The target is a thioesterase from Flavobacteriales. Its binding site is a mostly helical surface near the N-terminus of the sequence shown, where aromatic and aliphatic side chains lie among arginines and lysines.

Target sequence: MKITKRSIRYFTLLKLPLVFFSGIRITNINADGVEASVKLKWINQNPFRSMFWAVQGMAAELTSGVLLMREIETRKSSISMLLVETKASFSKKAKGKIRFTCDQVKDAKELIDKAISSGDGQRHWFTSIGLDENGDEVSRFQFHWSVKSKS

The starting binder is a three-helix minibinder of 71 residues: NEDKEDAKEVVKEALKEMGIEADAEAVVDAIDEEAEELYEELGVTDEEEKEEIDDSVLTKYFILLLKQKNQ

Computed backbone of the complex, before any changes:
Amino acid sequence: MKITKRSIRYFTLLKLPLVFFSGIRITNINADGVEASVKLKWINQNPFRSMFWAVQGMAAELTSGVLLMREIETRKSSISMLLVETKASFSKKAKGKIRFTCDQVKDAKELIDKAISSGDGQRHWFTSIGLDENGDEVSRFQFHWSVKSKS
Amino acid sequence: NEDKEDAKEVVKEALKEMGIEADAEAVVDAIDEEAEELYEELGVTDEEEKEEIDDSVLTKYFILLLKQKNQ
Repeated sequence: MKITKRSIRYFTLLKLPLVFFSGIRITNINADGVEASVKLKWINQNPFRSMFWAVQGMAAELTSGVLLMREIETRKSSISMLLVETKASFSKKAKGKIRFTCDQVKDAKELIDKAISSGDGQRHWFTSIGLDENGDEVSRFQFHWSVKSKS
Repeated sequence: NEDKEDAKEVVKEALKEMGIEADAEAVVDAIDEEAEELYEELGVTDEEEKEEIDDSVLTKYFILLLKQKNQ
């Protein structure tokens, strides 16, 4: 699957419907990284009229996931992905439009290259930072991704 | 052109997994045509509004595919 905003929109509806219907979109895929956005909506809020933590987690995870999917696709490789561990911190109520960004392009390339060359599982931590419309950090997620060449 | 090829591949895989006999290219083409018609009928030019229309049309076709599977 070629990795574009459009192909990811179809992918999330068909394979990750929870992500799609939560209102999460990929807004940028380029040489510097991957950006997703999500607006606070009735369907994705917590009881306190701010964004549910898991919605933030899904948007953040999607940025690093798409980054890895791009490197896998670019190399025409068959590699499995498994999330091993996640850490999160929440510093501000998430209201309005929140943007999540993962810029670890070099790390993604190195991780996939190591998985291919070694034939073994390889792991790395990826960080995705959520900013509100004022540029304030609302949350920060770290994902420990494990990748392994399929044999 | 190339954008349709990426969406077709995703739809084709999903149809196969769902066991649905449908033409992935025809599905993508139908989604694109209906979205364009709606932009024109409703006078929508704003990109964010277009994205909302796109999502609605895409969702409609997903529901149709699920209904077909349950037949």

Every statement about binding here comes from a prediction, and the structures too are computed rather than measured.

At the start, binder helix 1 lies against target Tyr10, Phe11 and Leu14, and helix 2 reaches target Arg6 and Tyr10. Helix 3 covers target Leu13, Phe20 and Phe21 and forms salt bridges with target Arg9, Arg25 and Lys39. Each round makes substitutions in the current lead, the best binder so far.

## Round 1: position 54

Asp54→Thr is predicted to improve binding. The aspartate, on helix 3, has no lasting contact, whereas threonine rests against target Arg9. Binder Glu51 also gains a salt bridge and a backbone hydrogen bond with that arginine, so threonine may help to position it. This variant becomes the current lead.

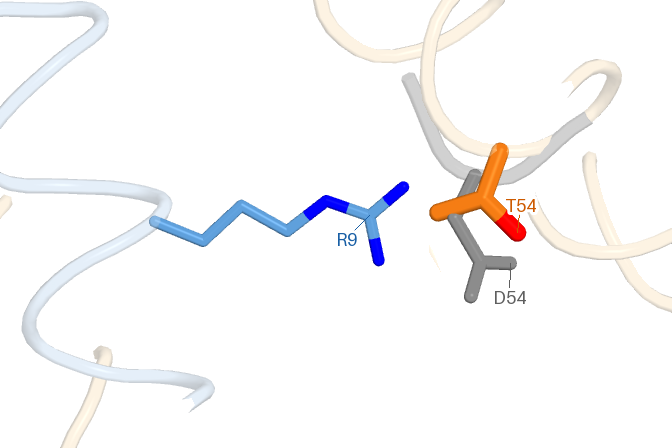
Asp54→Thr beside target Arg9, with the old side chain in gray, the new one in orange and target residues in blue. These views use one predicted model apiece and draw its polar contacts as dashes; the text goes by what most predictions agree on, which may be fewer bonds.

## Round 2: position 6

Asp6→Ala is expected to give a weaker binder. On helix 1, the aspartate hydrogen-bonds to target Thr4 and touches target Ser7, while alanine meets only target Lys2. Binder Asp3 takes over the bond to Thr4, apparently without making up the loss in this setting. The lead keeps Asp6.

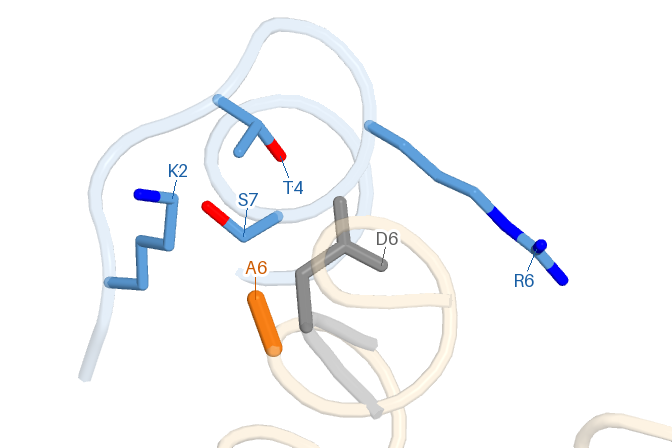
Asp6→Ala with target Lys2, Thr4, Arg6 and Ser7.

## Round 3: positions 48, 59 and 62

Glu48→Arg + Thr59→Asn + Phe62→Ile is predicted to be severely damaging, and the complex cannot be modelled reliably. In the lead, Glu48 pairs with target Lys39, Thr59 touches target Phe21, and Phe62 covers target Leu13 and Phe21. Charge repulsion and poorer hydrophobic packing are both plausible causes, but they cannot be separated. None of the three is kept.

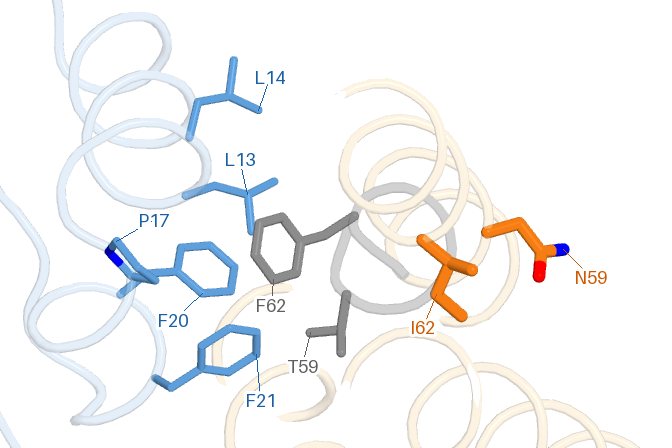
Phe62→Ile and Thr59→Asn with target Leu13, Leu14, Pro17, Phe20 and Phe21.

## Round 4: positions 11, 55 and 58

Val11→Leu + Asp55→Arg + Leu58→Tyr is predicted to impair binding greatly and is dropped. The variant's placement is uncertain, leaving only the old contacts as clues. Binder Asp55 bridges target Arg9 and Arg25, where another arginine would probably be repelled. Binder Val11 and Leu58 both meet target Tyr10, which larger side chains might crowd.

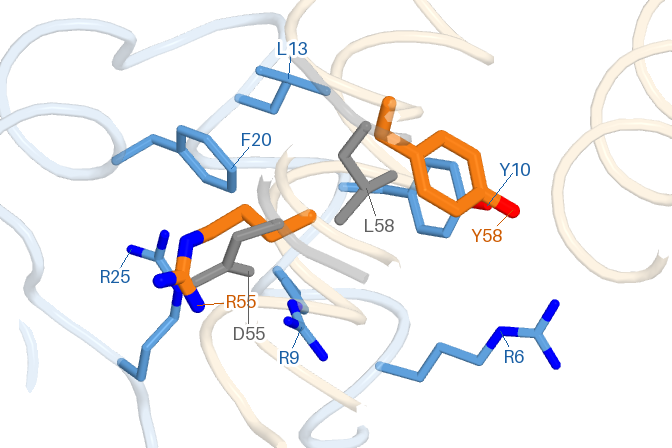
Leu58→Tyr and Asp55→Arg, superimposed on the earlier design's pose, with target Arg9, Tyr10, Leu13, Phe20 and Arg25.

## Round 5: position 58

With Leu58→Val, the design is expected to be a much weaker binder. The leucine sits among target Arg9, Tyr10, Leu13 and Phe20, and the variant yields no trustworthy bound structure. Valine is shorter and less suited to a helix, so it may fail to fill this central space. The lead is unchanged.

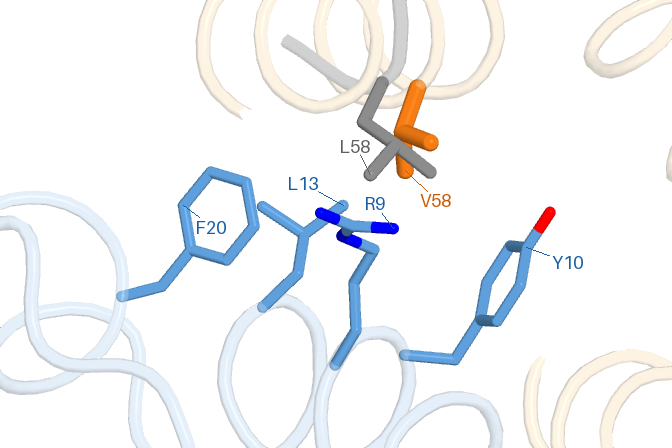
Leu58→Val among target Arg9, Tyr10, Leu13 and Phe20.

## Round 6: positions 17, 51 and 54

Glu17→Arg + Glu51→Asp + Thr54→Asn is predicted to impair binding sharply. Binder position 17 trades a salt bridge with target Lys15 for a like-charge encounter. Positions 51 and 54 both let go of target Arg9, although Asp51 touches target Arg25. Undoing the Arg9 contacts of round 1 may be the cost, but no substitution is isolated. All are discarded.

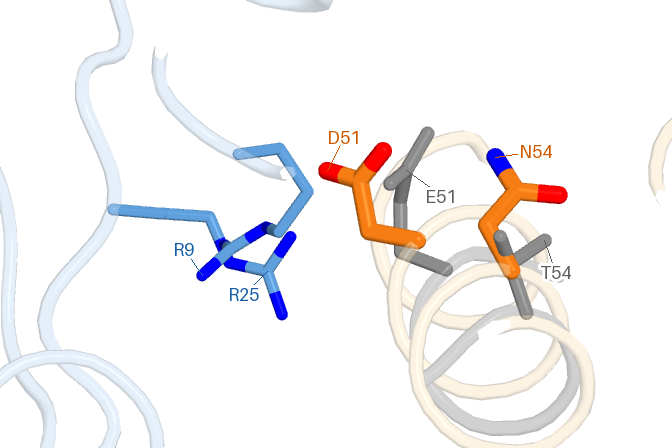
Glu51→Asp and Thr54→Asn with target Arg9 and Arg25.

## Round 7: position 58

Leu58→Met is predicted to be advantageous. Methionine retains the contacts with target Arg9, Tyr10 and Leu13, while target Phe20 is now met by binder Asp55. Binder Glu51 shifts from target Arg9 to Arg25. A long, flexible hydrophobic chain may fit this space better than branched leucine or valine. Met58 joins Thr54 in the current lead.

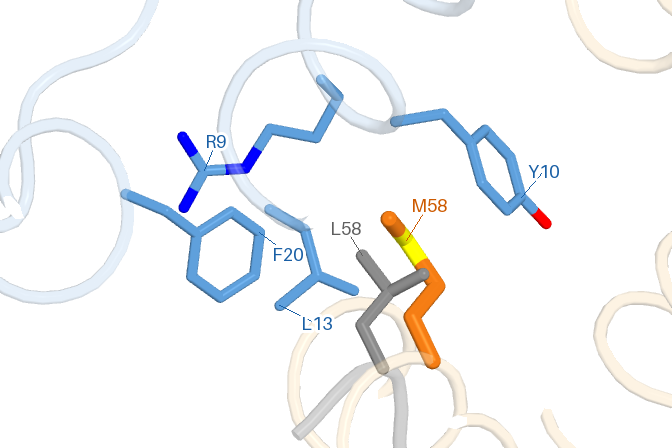
Leu58→Met among target Arg9, Tyr10, Leu13 and Phe20.

## Round 8: position 62

Phe62→Tyr is predicted to be tolerated, with no clear gain. In the current lead, this helix 3 ring touches target Tyr10 and Leu14, whereas tyrosine lies against target Leu13 and Phe21. Binder Val11 picks up Leu14, but binder Asp6 loses target Thr4 and Ser7. These shifts may cancel out, and the lead keeps Phe62.

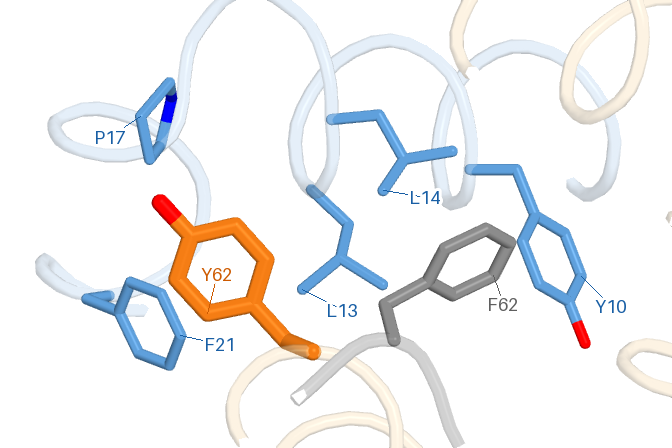
Phe62→Tyr with target Tyr10, Leu13, Leu14, Pro17 and Phe21.

## Round 9: positions 40 and 62

Glu40→Lys + Phe62→Tyr leaves predicted binding about the same. The tyrosine again moves to target Leu13 and Phe21. Binder position 40, on helix 2, has no persistent contact with either side chain, which probably explains why its charge matters little. Neither substitution is adopted.

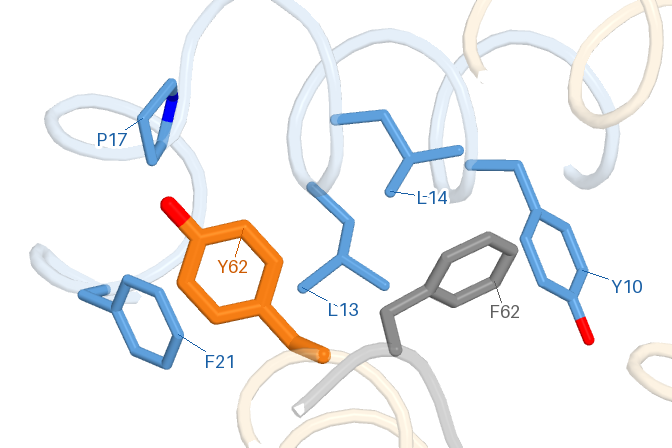
Phe62→Tyr near target Tyr10, Leu13, Leu14, Pro17 and Phe21.

## Round 10: position 17

Glu17→Lys is predicted to be roughly neutral. Helix 1 loses its salt bridge to target Lys15 and puts a positive charge nearby, which suggests that this pair contributes little. The lead retains Glu17.

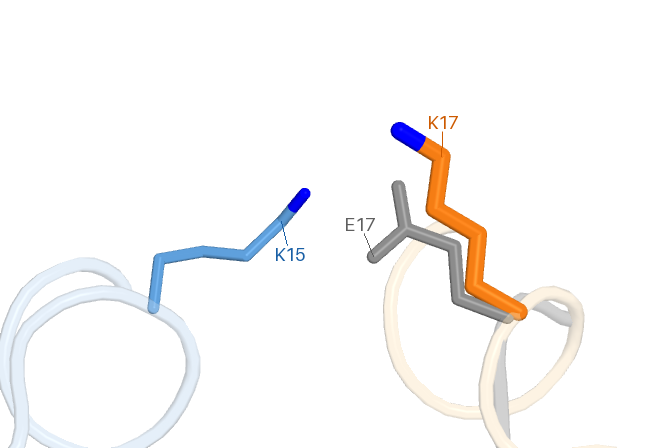
Glu17→Lys beside target Lys15.

## Round 11: positions 9, 48 and 62

Glu9→Lys + Glu48→Lys + Phe62→Tyr is expected to make a far weaker binder and is set aside. Binder position 9 loses a hydrogen bond to the backbone of target Met1. Position 48, previously paired with target Lys97, now brings a positive charge close to both Lys97 and target Lys39. Tyr62 makes the contacts that were tolerated in round 8, so suspicion falls on one or both new lysines.

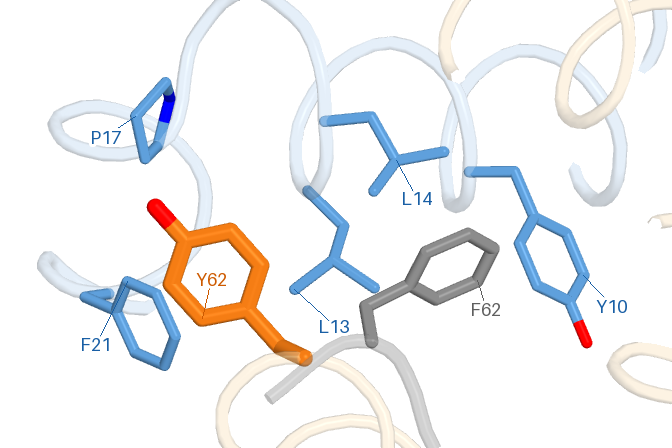
Phe62→Tyr alongside target Tyr10, Leu13, Leu14, Pro17 and Phe21.

## Round 12: position 17

Glu17→His is predicted to impair binding. The salt bridge to target Lys15 disappears, and histidine finds no stable partner. Lysine lost the same bridge without penalty, so the contacts do not explain this result. Glu17 stays.

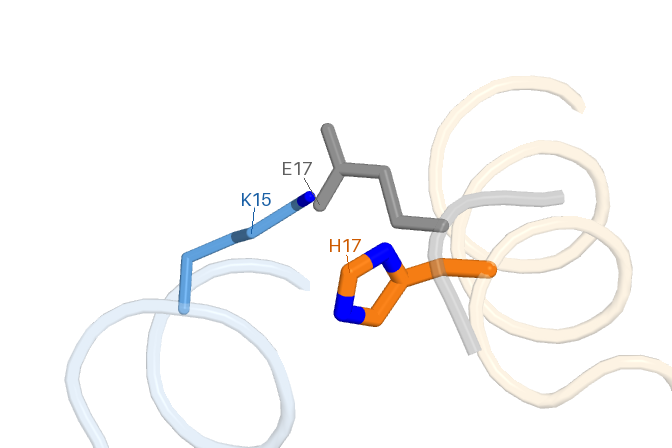
Glu17→His beside target Lys15.

## Round 13: positions 1, 31 and 51

Asn1→Gln + Ile31→Lys + Glu51→Gln is predicted to be highly damaging, with no dependable model of the complex. In the lead, Asn1 only grazes target Arg6, Ile31 leans on target Tyr10, and Glu51 pairs with target Arg25. Putting a charge into the packing around Tyr10 could be responsible, as could removing the salt bridge. The lead stands.

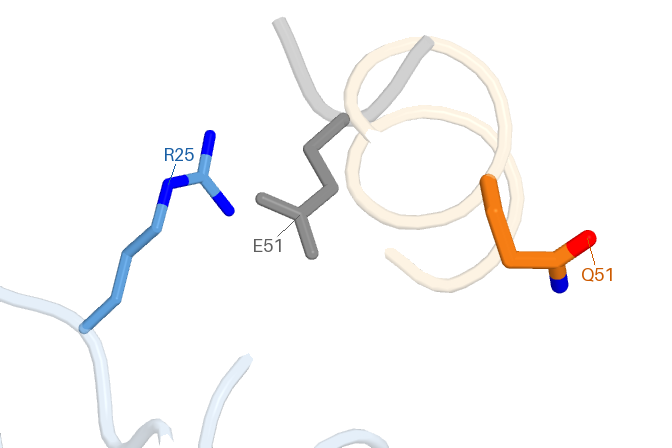
Glu51→Gln, superimposed on the earlier design's pose, with target Arg25.

## Round 14: positions 11 and 28

Val11→Met + Val28→Tyr is expected to produce a much weaker binder. Methionine still touches target Tyr10. On helix 2, Val28 only brushes target Arg6 and Tyr10, while tyrosine presses against both and hydrogen-bonds to the arginine. Binder Asp6 meanwhile loses target Thr4 and Ser7. The added bulk may disturb how the helices sit, though the contacts do not establish this. Both valines remain.

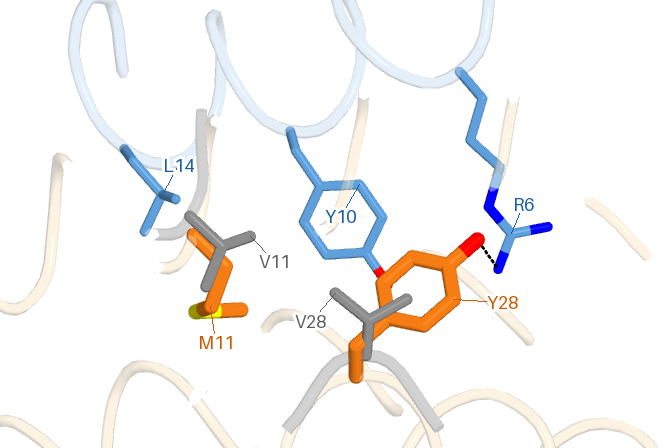
Val28→Tyr and Val11→Met with target Arg6, Tyr10 and Leu14.

## Round 15: positions 6 and 62

Asp6→Ala + Phe62→Tyr is predicted to improve binding. Alanine keeps only the contact with target Lys2, and binder Asp3 supplies the hydrogen bond to target Thr4. Tyr62 moves to target Leu13 and Phe21, with binder Val11 covering target Leu14.

Separately, alanine was unfavorable in an earlier lead and tyrosine was neutral. Asp6 lost its hold on Thr4 and Ser7 in every previous Tyr62 variant, so it may have little left to offer once tyrosine is present. Both substitutions enter the current lead.

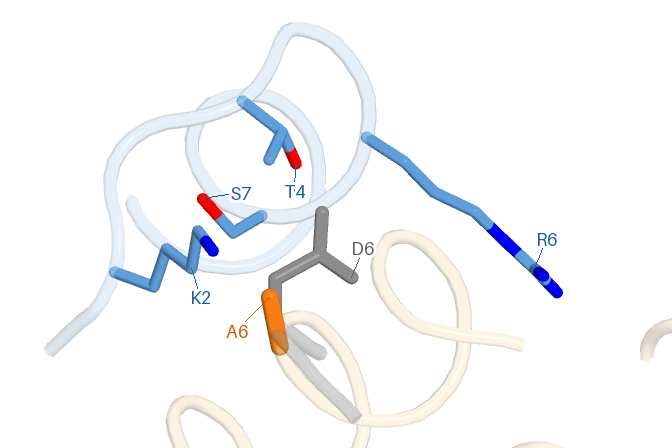
Asp6→Ala near target Lys2, Thr4, Arg6 and Ser7.

## Round 16: positions 22, 51 and 52

Ala22→Val + Glu51→Asp + Glu52→Asp is expected to give a stronger binder. Binder position 22, in a loop, has no lasting contact before or after. Asp51 preserves the salt bridge and backbone hydrogen bond that Glu51 makes with target Arg9 in the current lead, and also touches target Arg25. Asp52 forms a salt bridge to Arg25 that Glu52 lacked. The shorter acids may suit this arginine pair, although no single substitution can be credited. All three are carried forward.

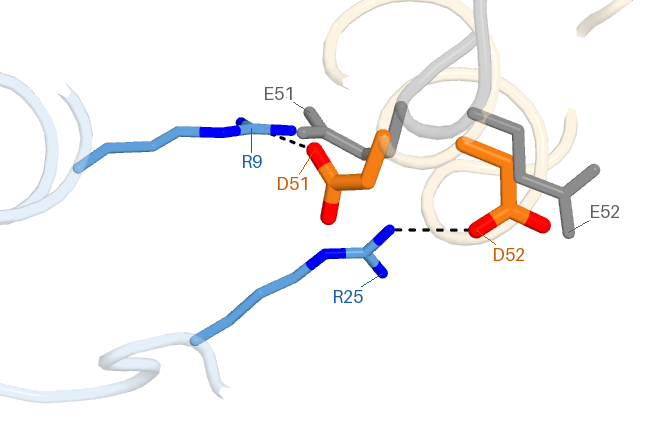
Glu51→Asp and Glu52→Asp with target Arg9 and Arg25.

## The resulting design

The best design overall is the round 16 variant: NEDKEAAKEVVKEALKEMGIEVDAEAVVDAIDEEAEELYEELGVTDEEEKDDITDSVMTKYYILLLKQKNQ

It carries Asp6→Ala + Ala22→Val + Glu51→Asp + Glu52→Asp + Asp54→Thr + Leu58→Met + Phe62→Tyr. It is expected to be a far stronger binder than the starting design, and its interface is modelled with confidence.

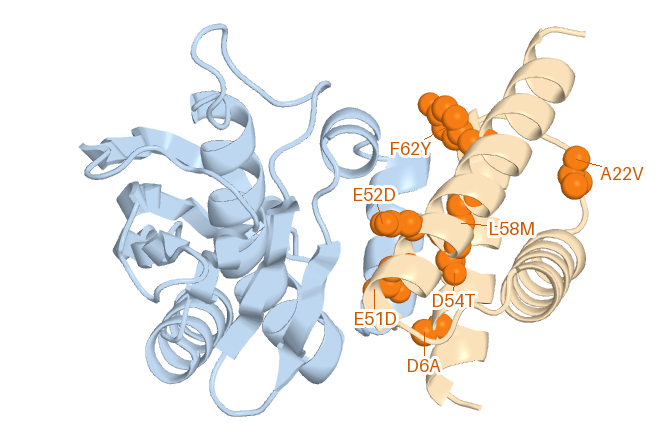
The whole final complex, with the target in pale blue, the binder in pale orange and side chains that differ from the start as orange spheres.

## What this target wants

The predictions favor a closely fitted hydrophobic center over target Tyr10, Leu13, Leu14, Phe20 and Phe21. Binder position 58 gives the clearest evidence, with methionine preferred to leucine and valine far behind. Position 62 accepts phenylalanine or tyrosine, and tyrosine is favored together with Ala6. Compact nonpolar side chains at binder positions 7, 10, 11, 28 and 31 surround target Tyr10.

Beside this center, the predictions favor acids on helix 3: Asp51, Asp52 and Asp55 facing target Arg9 and Arg25, and Glu48 near target Lys39 and Lys97. Position 54 does better with threonine than with aspartate. Charge seems less important at binder positions 17 and 40, although histidine at 17 is disfavored.

The predictions argue against shortening position 58 to valine. Less certainly, because these changes came in groups, they also argue against positive charges at binder positions 9, 31, 48 and 55, and against extra bulk at 11 and 28.